# Fitting a minibinder to a Kangiella toluene tolerance family protein

A phenylalanine on a target loop stands out at this site, because both helices of the starting binder rest against it. The target is a toluene tolerance family protein from Kangiella, and the binder has 71 residues. Every structure and outcome here comes from computation, not from measurement.

Target sequence: MTKTVKFSLFICLWLFSQLASASLNQQNLKQFFQYKLDTINRFMQDNHQKALQDPSILMKFVDSDLLTVWSAKNTIRAMLGAQRWSQLTVEQESQLIKAYEQTMRRYLYEVMNQYQGQIAEVESIRLNDKQNKGWLTVVLETQSLPDISIDLKIYKEDTDWTIYDFSFQGISFVKMKQNYFQTTFDAKGFEGVLADLDSKNQKFNKKLKVARK

Starting binder: DDDDKEKKIKEIKKFLILLIFIFLDIDDDDDDNGKYSKEEKQKLMEAMKRFIAKMSDLYDESMEILEKKLS

Each design makes substitutions in the working design, the best binder so far.

## 1. L19E, A47I and R50W

Binder Leu19, in helix 1, touches that phenylalanine, target Phe168. In helix 2, Ala47 meets target Gln169 and Ile171, and Arg50 hydrogen-bonds to the Gln169 backbone. Where does this design land relative to the start?

Prediction: Far below it.

No reliable binding arrangement emerges. Putting a carboxylate against an aromatic ring may be costly, but so may crowding at position 47 or losing arginine's hydrogen bond.

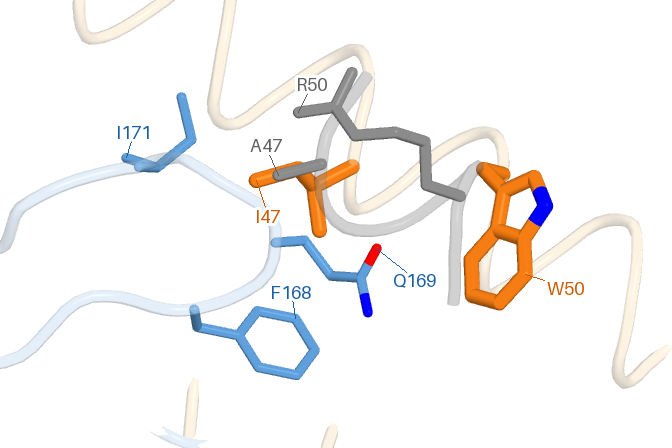
A47I and R50W overlaid on the earlier pose, with old side chains gray, new ones orange and target Phe168, Gln169 and Ile171 blue. Dashes in these pictures mark polar contacts in a single prediction; a bond that most other predictions lack is treated as absent in the text.

## 2. I22A and F51E

Binder Ile22, in helix 1, lies against target Phe166 and Phe173. Phe51, in helix 2, covers target Pro146, Ile148, Phe168 and Gln169. Before we order this pair, does it hurt binding?

Prediction: Yes, modelled binding suffers badly.

The binder cannot be placed with confidence. Both substitutions withdraw nonpolar surface from largely hydrophobic patches, so either could be responsible.

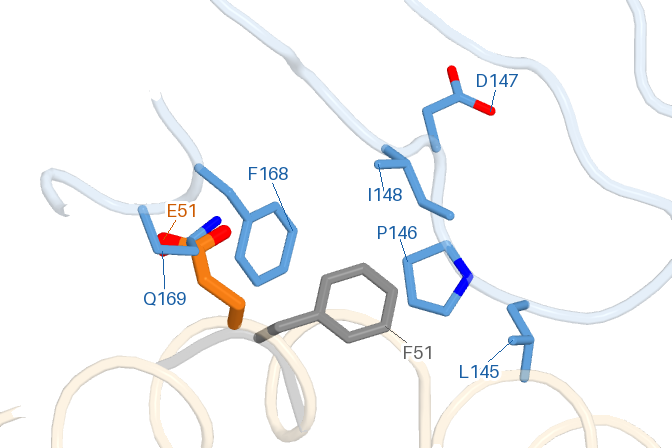
F51E overlaid on the earlier pose, near target Pro146, Ile148, Phe168 and Gln169.

## 3. F21Y and K35E

Binder Phe21, in helix 1, contacts target Arg106, Tyr107 and Glu110, while Lys35, in the loop between the helices, leans on target Tyr180. Do these substitutions reduce affinity?

Prediction: No, they raise the expected affinity, and both enter the working design.

Tyr21 still meets Tyr107 and Glu110 and now hydrogen-bonds to Arg106. Glu35 keeps Tyr180 and forms a salt bridge with target Lys200, despite the like charge of target Asp196 nearby. Binder Asp25 gains a bridge to target Lys177, while binder Asp30 loses one to Lys200. Adding polar partners while preserving packing probably helps, though neither substitution is tested alone.

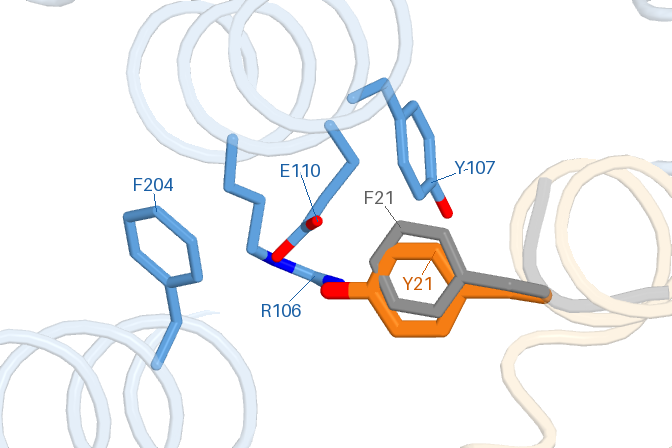
F21Y beside target Arg106, Tyr107, Glu110 and Phe204.

## 4. L18Y, L44F and F51I

Binder Leu18, in helix 1, sits against target Glu110, Val111 and Gln114. In helix 2, Leu44 grazes target Met176, and Phe51 covers the patch around target Ile148 and Phe168. How does this design compare with the working design?

Prediction: It falls far below.

No convincing complex forms. Larger rings at 18 and 44 may crowd their surroundings, and isoleucine may not fill the space phenylalanine leaves.

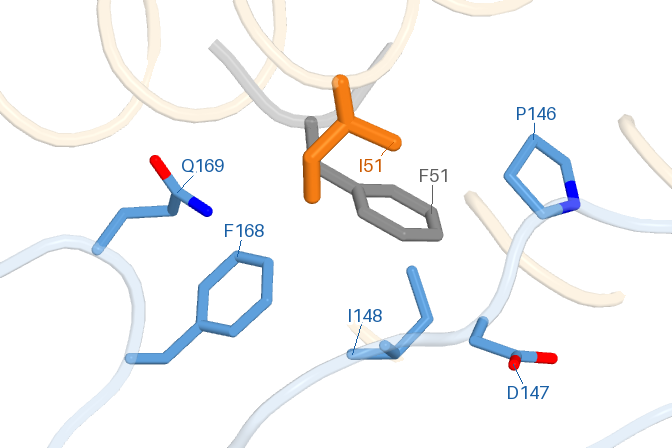
F51I beside target Pro146, Ile148, Phe168 and Gln169.

## 5. I12M, L18V and E35K

Binder Ile12, in helix 1, touches target Leu145; Leu18 meets target Glu110, Val111 and Gln114; and Glu35 pairs with target Lys200. If we order these substitutions, should we expect binding to suffer?

Prediction: Yes, computed binding weakens.

Met12 additionally reaches target Ile148 and Val18 keeps leucine's partners, but Lys35 gives up the salt bridge, and binder Phe15 loses target Phe168. Those losses plausibly outweigh the gains.

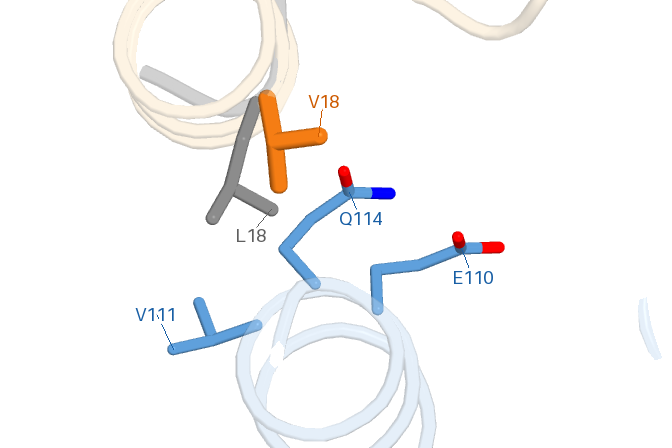
L18V beside target Glu110, Val111 and Gln114.

## 6. L24P, E40L and A47D

Binder Leu24, at the end of helix 1, brushes target Met176 and Lys177. In helix 2, Glu40 touches Met176 and hydrogen-bonds to target Asn179, and Ala47 faces target Ile171. Does this combination lower affinity?

Prediction: Yes, expected affinity drops sharply.

Without a dependable pose, we can only reason from chemistry. Proline may distort the helix end, leucine cannot make glutamate's hydrogen bond, and aspartate brings charge to a nonpolar contact.

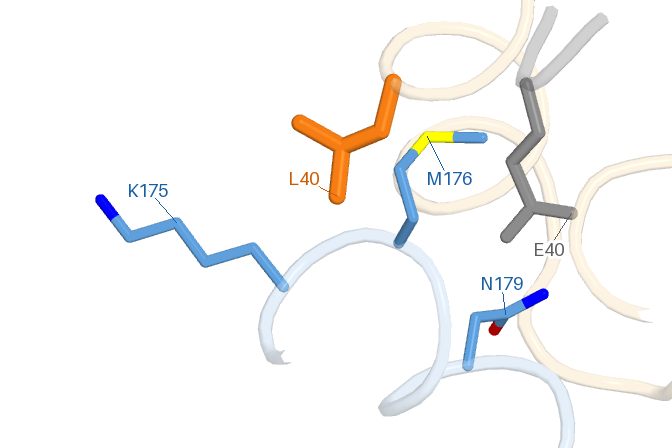
E40L overlaid on the earlier pose, near target Lys175, Met176 and Asn179.

## 7. K14R and E40D

Binder Lys14, in helix 1, hydrogen-bonds through its backbone to target Gln114, and Glu40 contacts target Met176 and Asn179. Where do these charge-preserving substitutions land?

Prediction: About on par, so the working design stays.

Arg14 bonds to the target backbone at Asn113 and Gln114 and touches target Gln116. The shorter Asp40 keeps Met176 but loses Asn179. Gain and loss may cancel, or both may matter little.

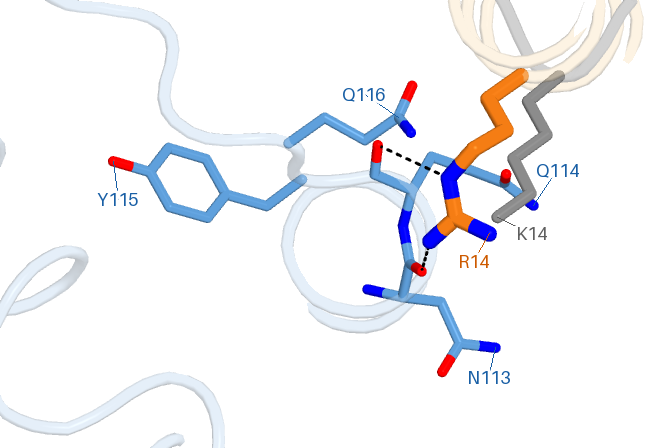
K14R beside target Asn113, Gln114, Tyr115 and Gln116.

## 8. F15N and E35K

Binder Phe15, in helix 1, rests on target Ile148 and Phe168, while Glu35 engages target Tyr180 and Lys200. Before this pair goes on the order sheet, does it harm binding?

Prediction: Yes, modelled binding is much poorer.

Asn15 only skims target Gln114, Gln116 and Gln118. Lys35 loses the salt bridge, and binder Tyr21 loses its bond to target Arg106. Design 5 also carries E35K and falls less far, which suggests, without proving, that losing the ring accounts for much of the damage.

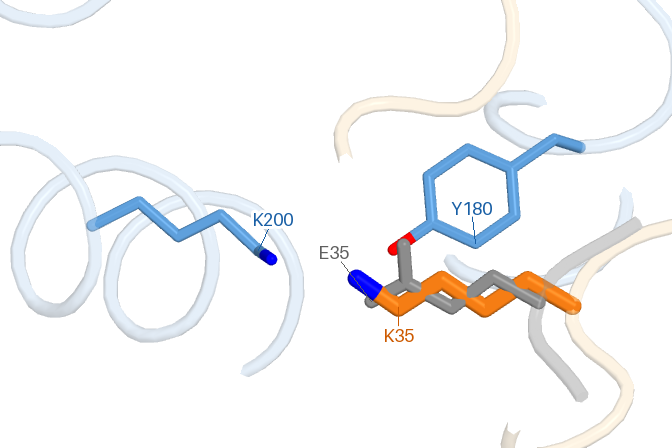
E35K beside target Tyr180 and Lys200.

## 9. F23L and F51L

Binder Phe23, in helix 1, nestles among target Phe166, Ile171, Phe173 and Met176, its backbone bonded to target Lys177. Phe51 lies over target Pro146, Ile148, Phe168 and Gln169. Does leucine at both positions reduce affinity?

Prediction: Yes, it greatly reduces computed affinity.

No trustworthy pose appears. Since leucine is also hydrophobic, the size or flat shape of a ring probably matters at one position or both.

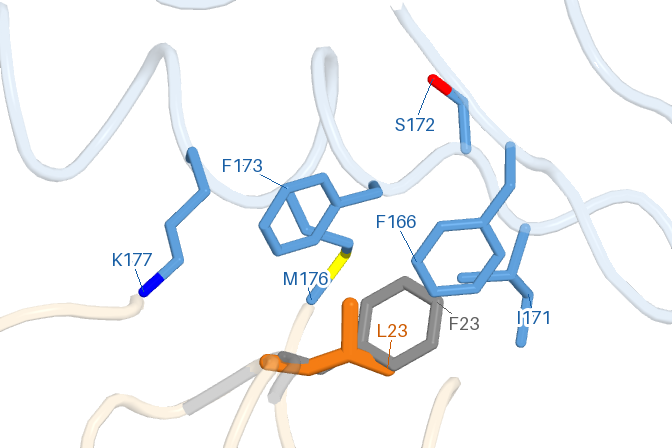
F23L among target Phe166, Ile171, Phe173 and Met176.

## 10. D28P, L44V and M48L

Binder Asp28, in the loop, has no lasting target contact. In helix 2, Leu44 and Met48 only graze target Met176 and Phe168, respectively. Where does this design stand against the working design?

Prediction: Above it, and all three substitutions are carried forward.

Leu48 now settles against Phe168, and binder Lys43 gains contact with Met176, although binder Lys14 loses its backbone bond to target Gln114. Val44 remains marginal, and Pro28 finds no steady partner. Closer packing on Phe168 is a plausible cause, but proline might also help by stiffening the loop.

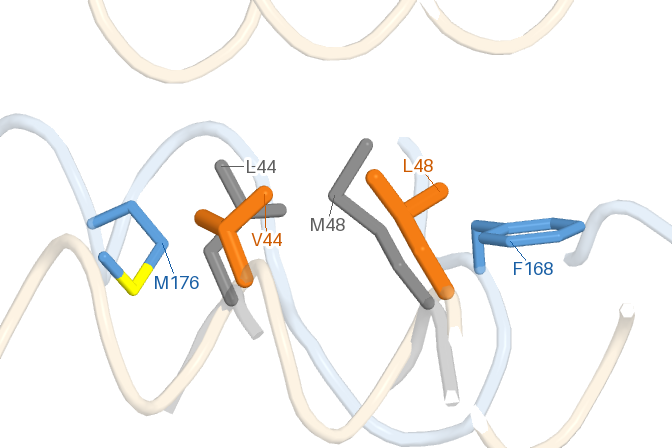
L44V and M48L with target Phe168 and Met176.

## 11. A47H and F51H

Binder Ala47 touches target Ile171, and Phe51 now contacts target Ile148, Phe168 and Gln169. Would ordering histidine at both positions cost us binding?

Prediction: Yes, expected binding suffers severely.

The model finds no secure placement. Histidine is bulkier than alanine and more polar than phenylalanine, so it may suit neither of these nonpolar spots.

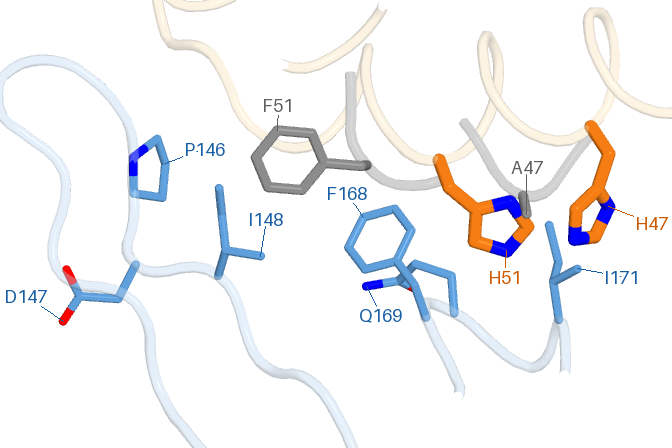
F51H and A47H near target Ile148, Phe168, Gln169 and Ile171.

## 12. F23I and L24A

Binder Phe23 occupies the cluster around target Phe166 and Phe173, whereas Leu24 hardly reaches target Lys177. Do these smaller side chains lower affinity?

Prediction: Yes, modelled affinity falls steeply.

The bound arrangement is uncertain. A branched isoleucine may fit poorly where a flat ring sits, though L24A could contribute.

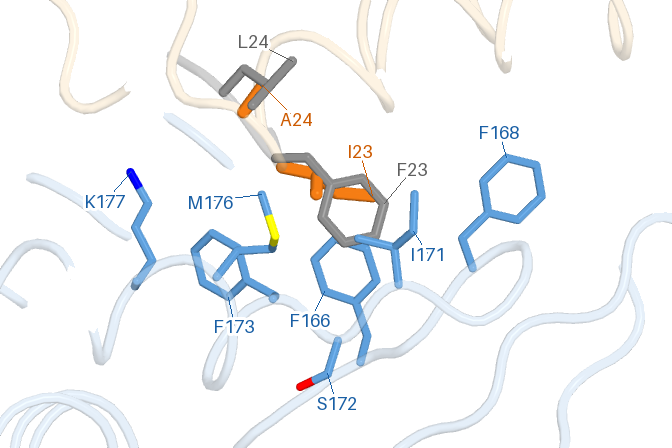
F23I and L24A near target Phe166, Ile171, Phe173, Met176 and Lys177.

## 13. F23H and D27I

Binder Phe23 sits in that same cluster, and Asp27, in the loop, lightly touches target Lys207. Where does this pair land?

Prediction: Far below the working design.

There is no reliable complex to inspect. Histidine keeps a ring, but one perhaps too small and polar for these neighbours. Removing a negative charge from the loop may also count.

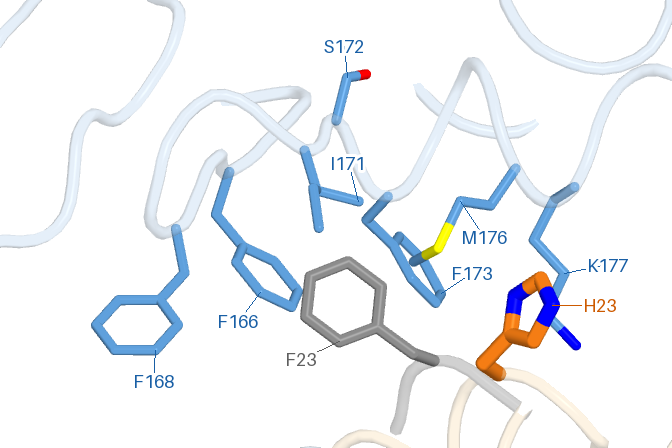
F23H among target Phe166, Ile171, Phe173 and Met176.

## 14. I22V, F23T and P28A

Binder Ile22 touches target Tyr107, Phe166 and Phe173, and Phe23 shares both phenylalanines. Binder Pro28 has no steady partner. Before we place the order, do these substitutions hurt binding?

Prediction: Yes, computed binding is far weaker.

No clear pose results. Shrinking adjacent hydrophobic residues probably leaves the cluster underfilled. Every design replacing Phe23 fares very poorly, although each carries other substitutions too.

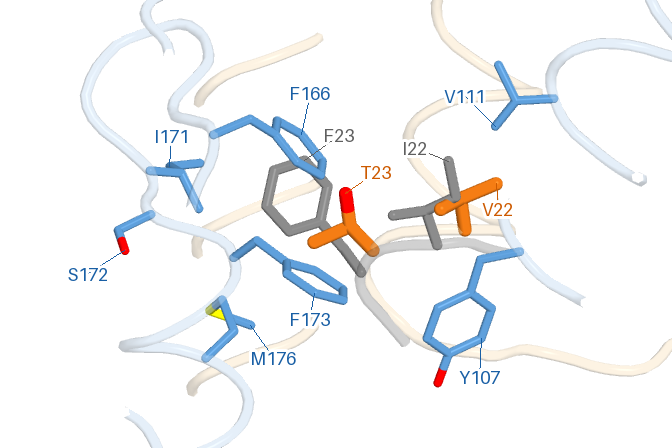
F23T and I22V near target Tyr107, Phe166, Ile171, Phe173 and Met176.

## 15. E11F, Y21E and E35D

Binder Glu11, in helix 1, hydrogen-bonds to target Ser144 and touches target Gln116 and Leu145. Tyr21 engages target Arg106, Tyr107 and Glu110, and Glu35 pairs with target Lys200. Does this set reduce affinity?

Prediction: Yes, expected affinity declines, and the working design stays.

Phe11 adds contacts with target Gln118 and Ile148 but loses the Ser144 bond, while Asp35 preserves the salt bridge. Glu21 merely brushes Tyr107, so the loss of tyrosine's packing and hydrogen bond is a likely contributor.

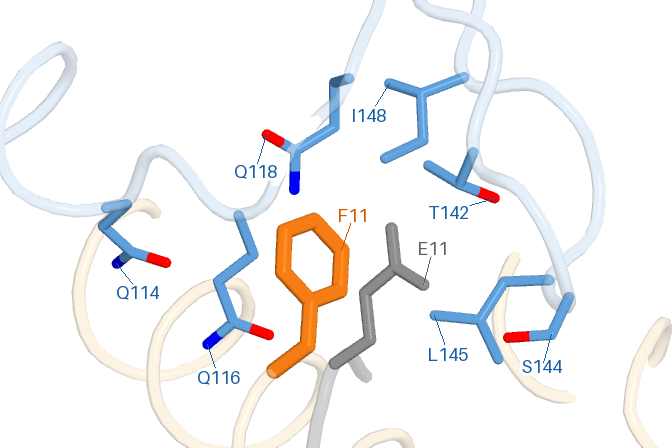
E11F near target Gln116, Gln118, Ser144, Leu145 and Ile148.

## What this target wants

Design 10 is the best overall, carrying F21Y, D28P, K35E, L44V and M48L. It is predicted to bind better than the start, with a confidently modelled interface.

Final binder: DDDDKEKKIKEIKKFLILLIYIFLDIDPDDDDNGEYSKEEKQKVMEALKRFIAKMSDLYDESMEILEKKLS

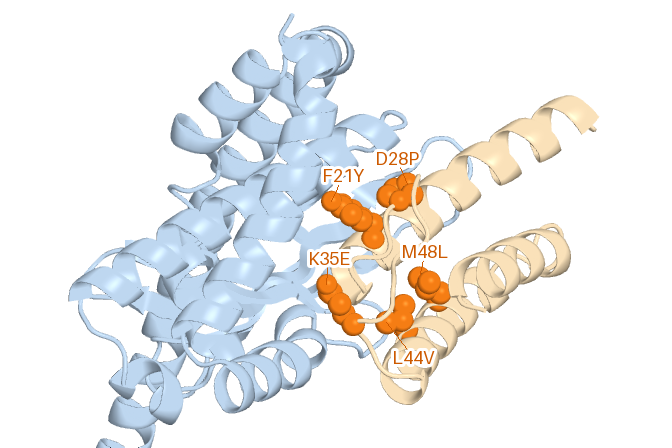
The final complex, with the target pale blue, the binder pale orange and side chains that differ from the start as orange spheres.

Because substitutions always come in groups, each position's preference is an inference. The predictions favor a hydrophobic centre: binder Ile22 and Phe23 against target Phe166 and Phe173, and binder Phe15, Leu19, Leu48 and Phe51 around target Phe168, with a small alanine at 47 facing target Ile171.

Around that centre, they favor matched polar partners: binder Tyr21 bonding to target Arg106, and acidic residues at binder positions 25 and 35 facing the target's basic patch of Arg106, Lys177 and Lys200. They argue against restoring lysine at 35, putting charge into the nonpolar contacts, or trading the phenylalanines at 15, 23 and 51 for smaller or more polar side chains.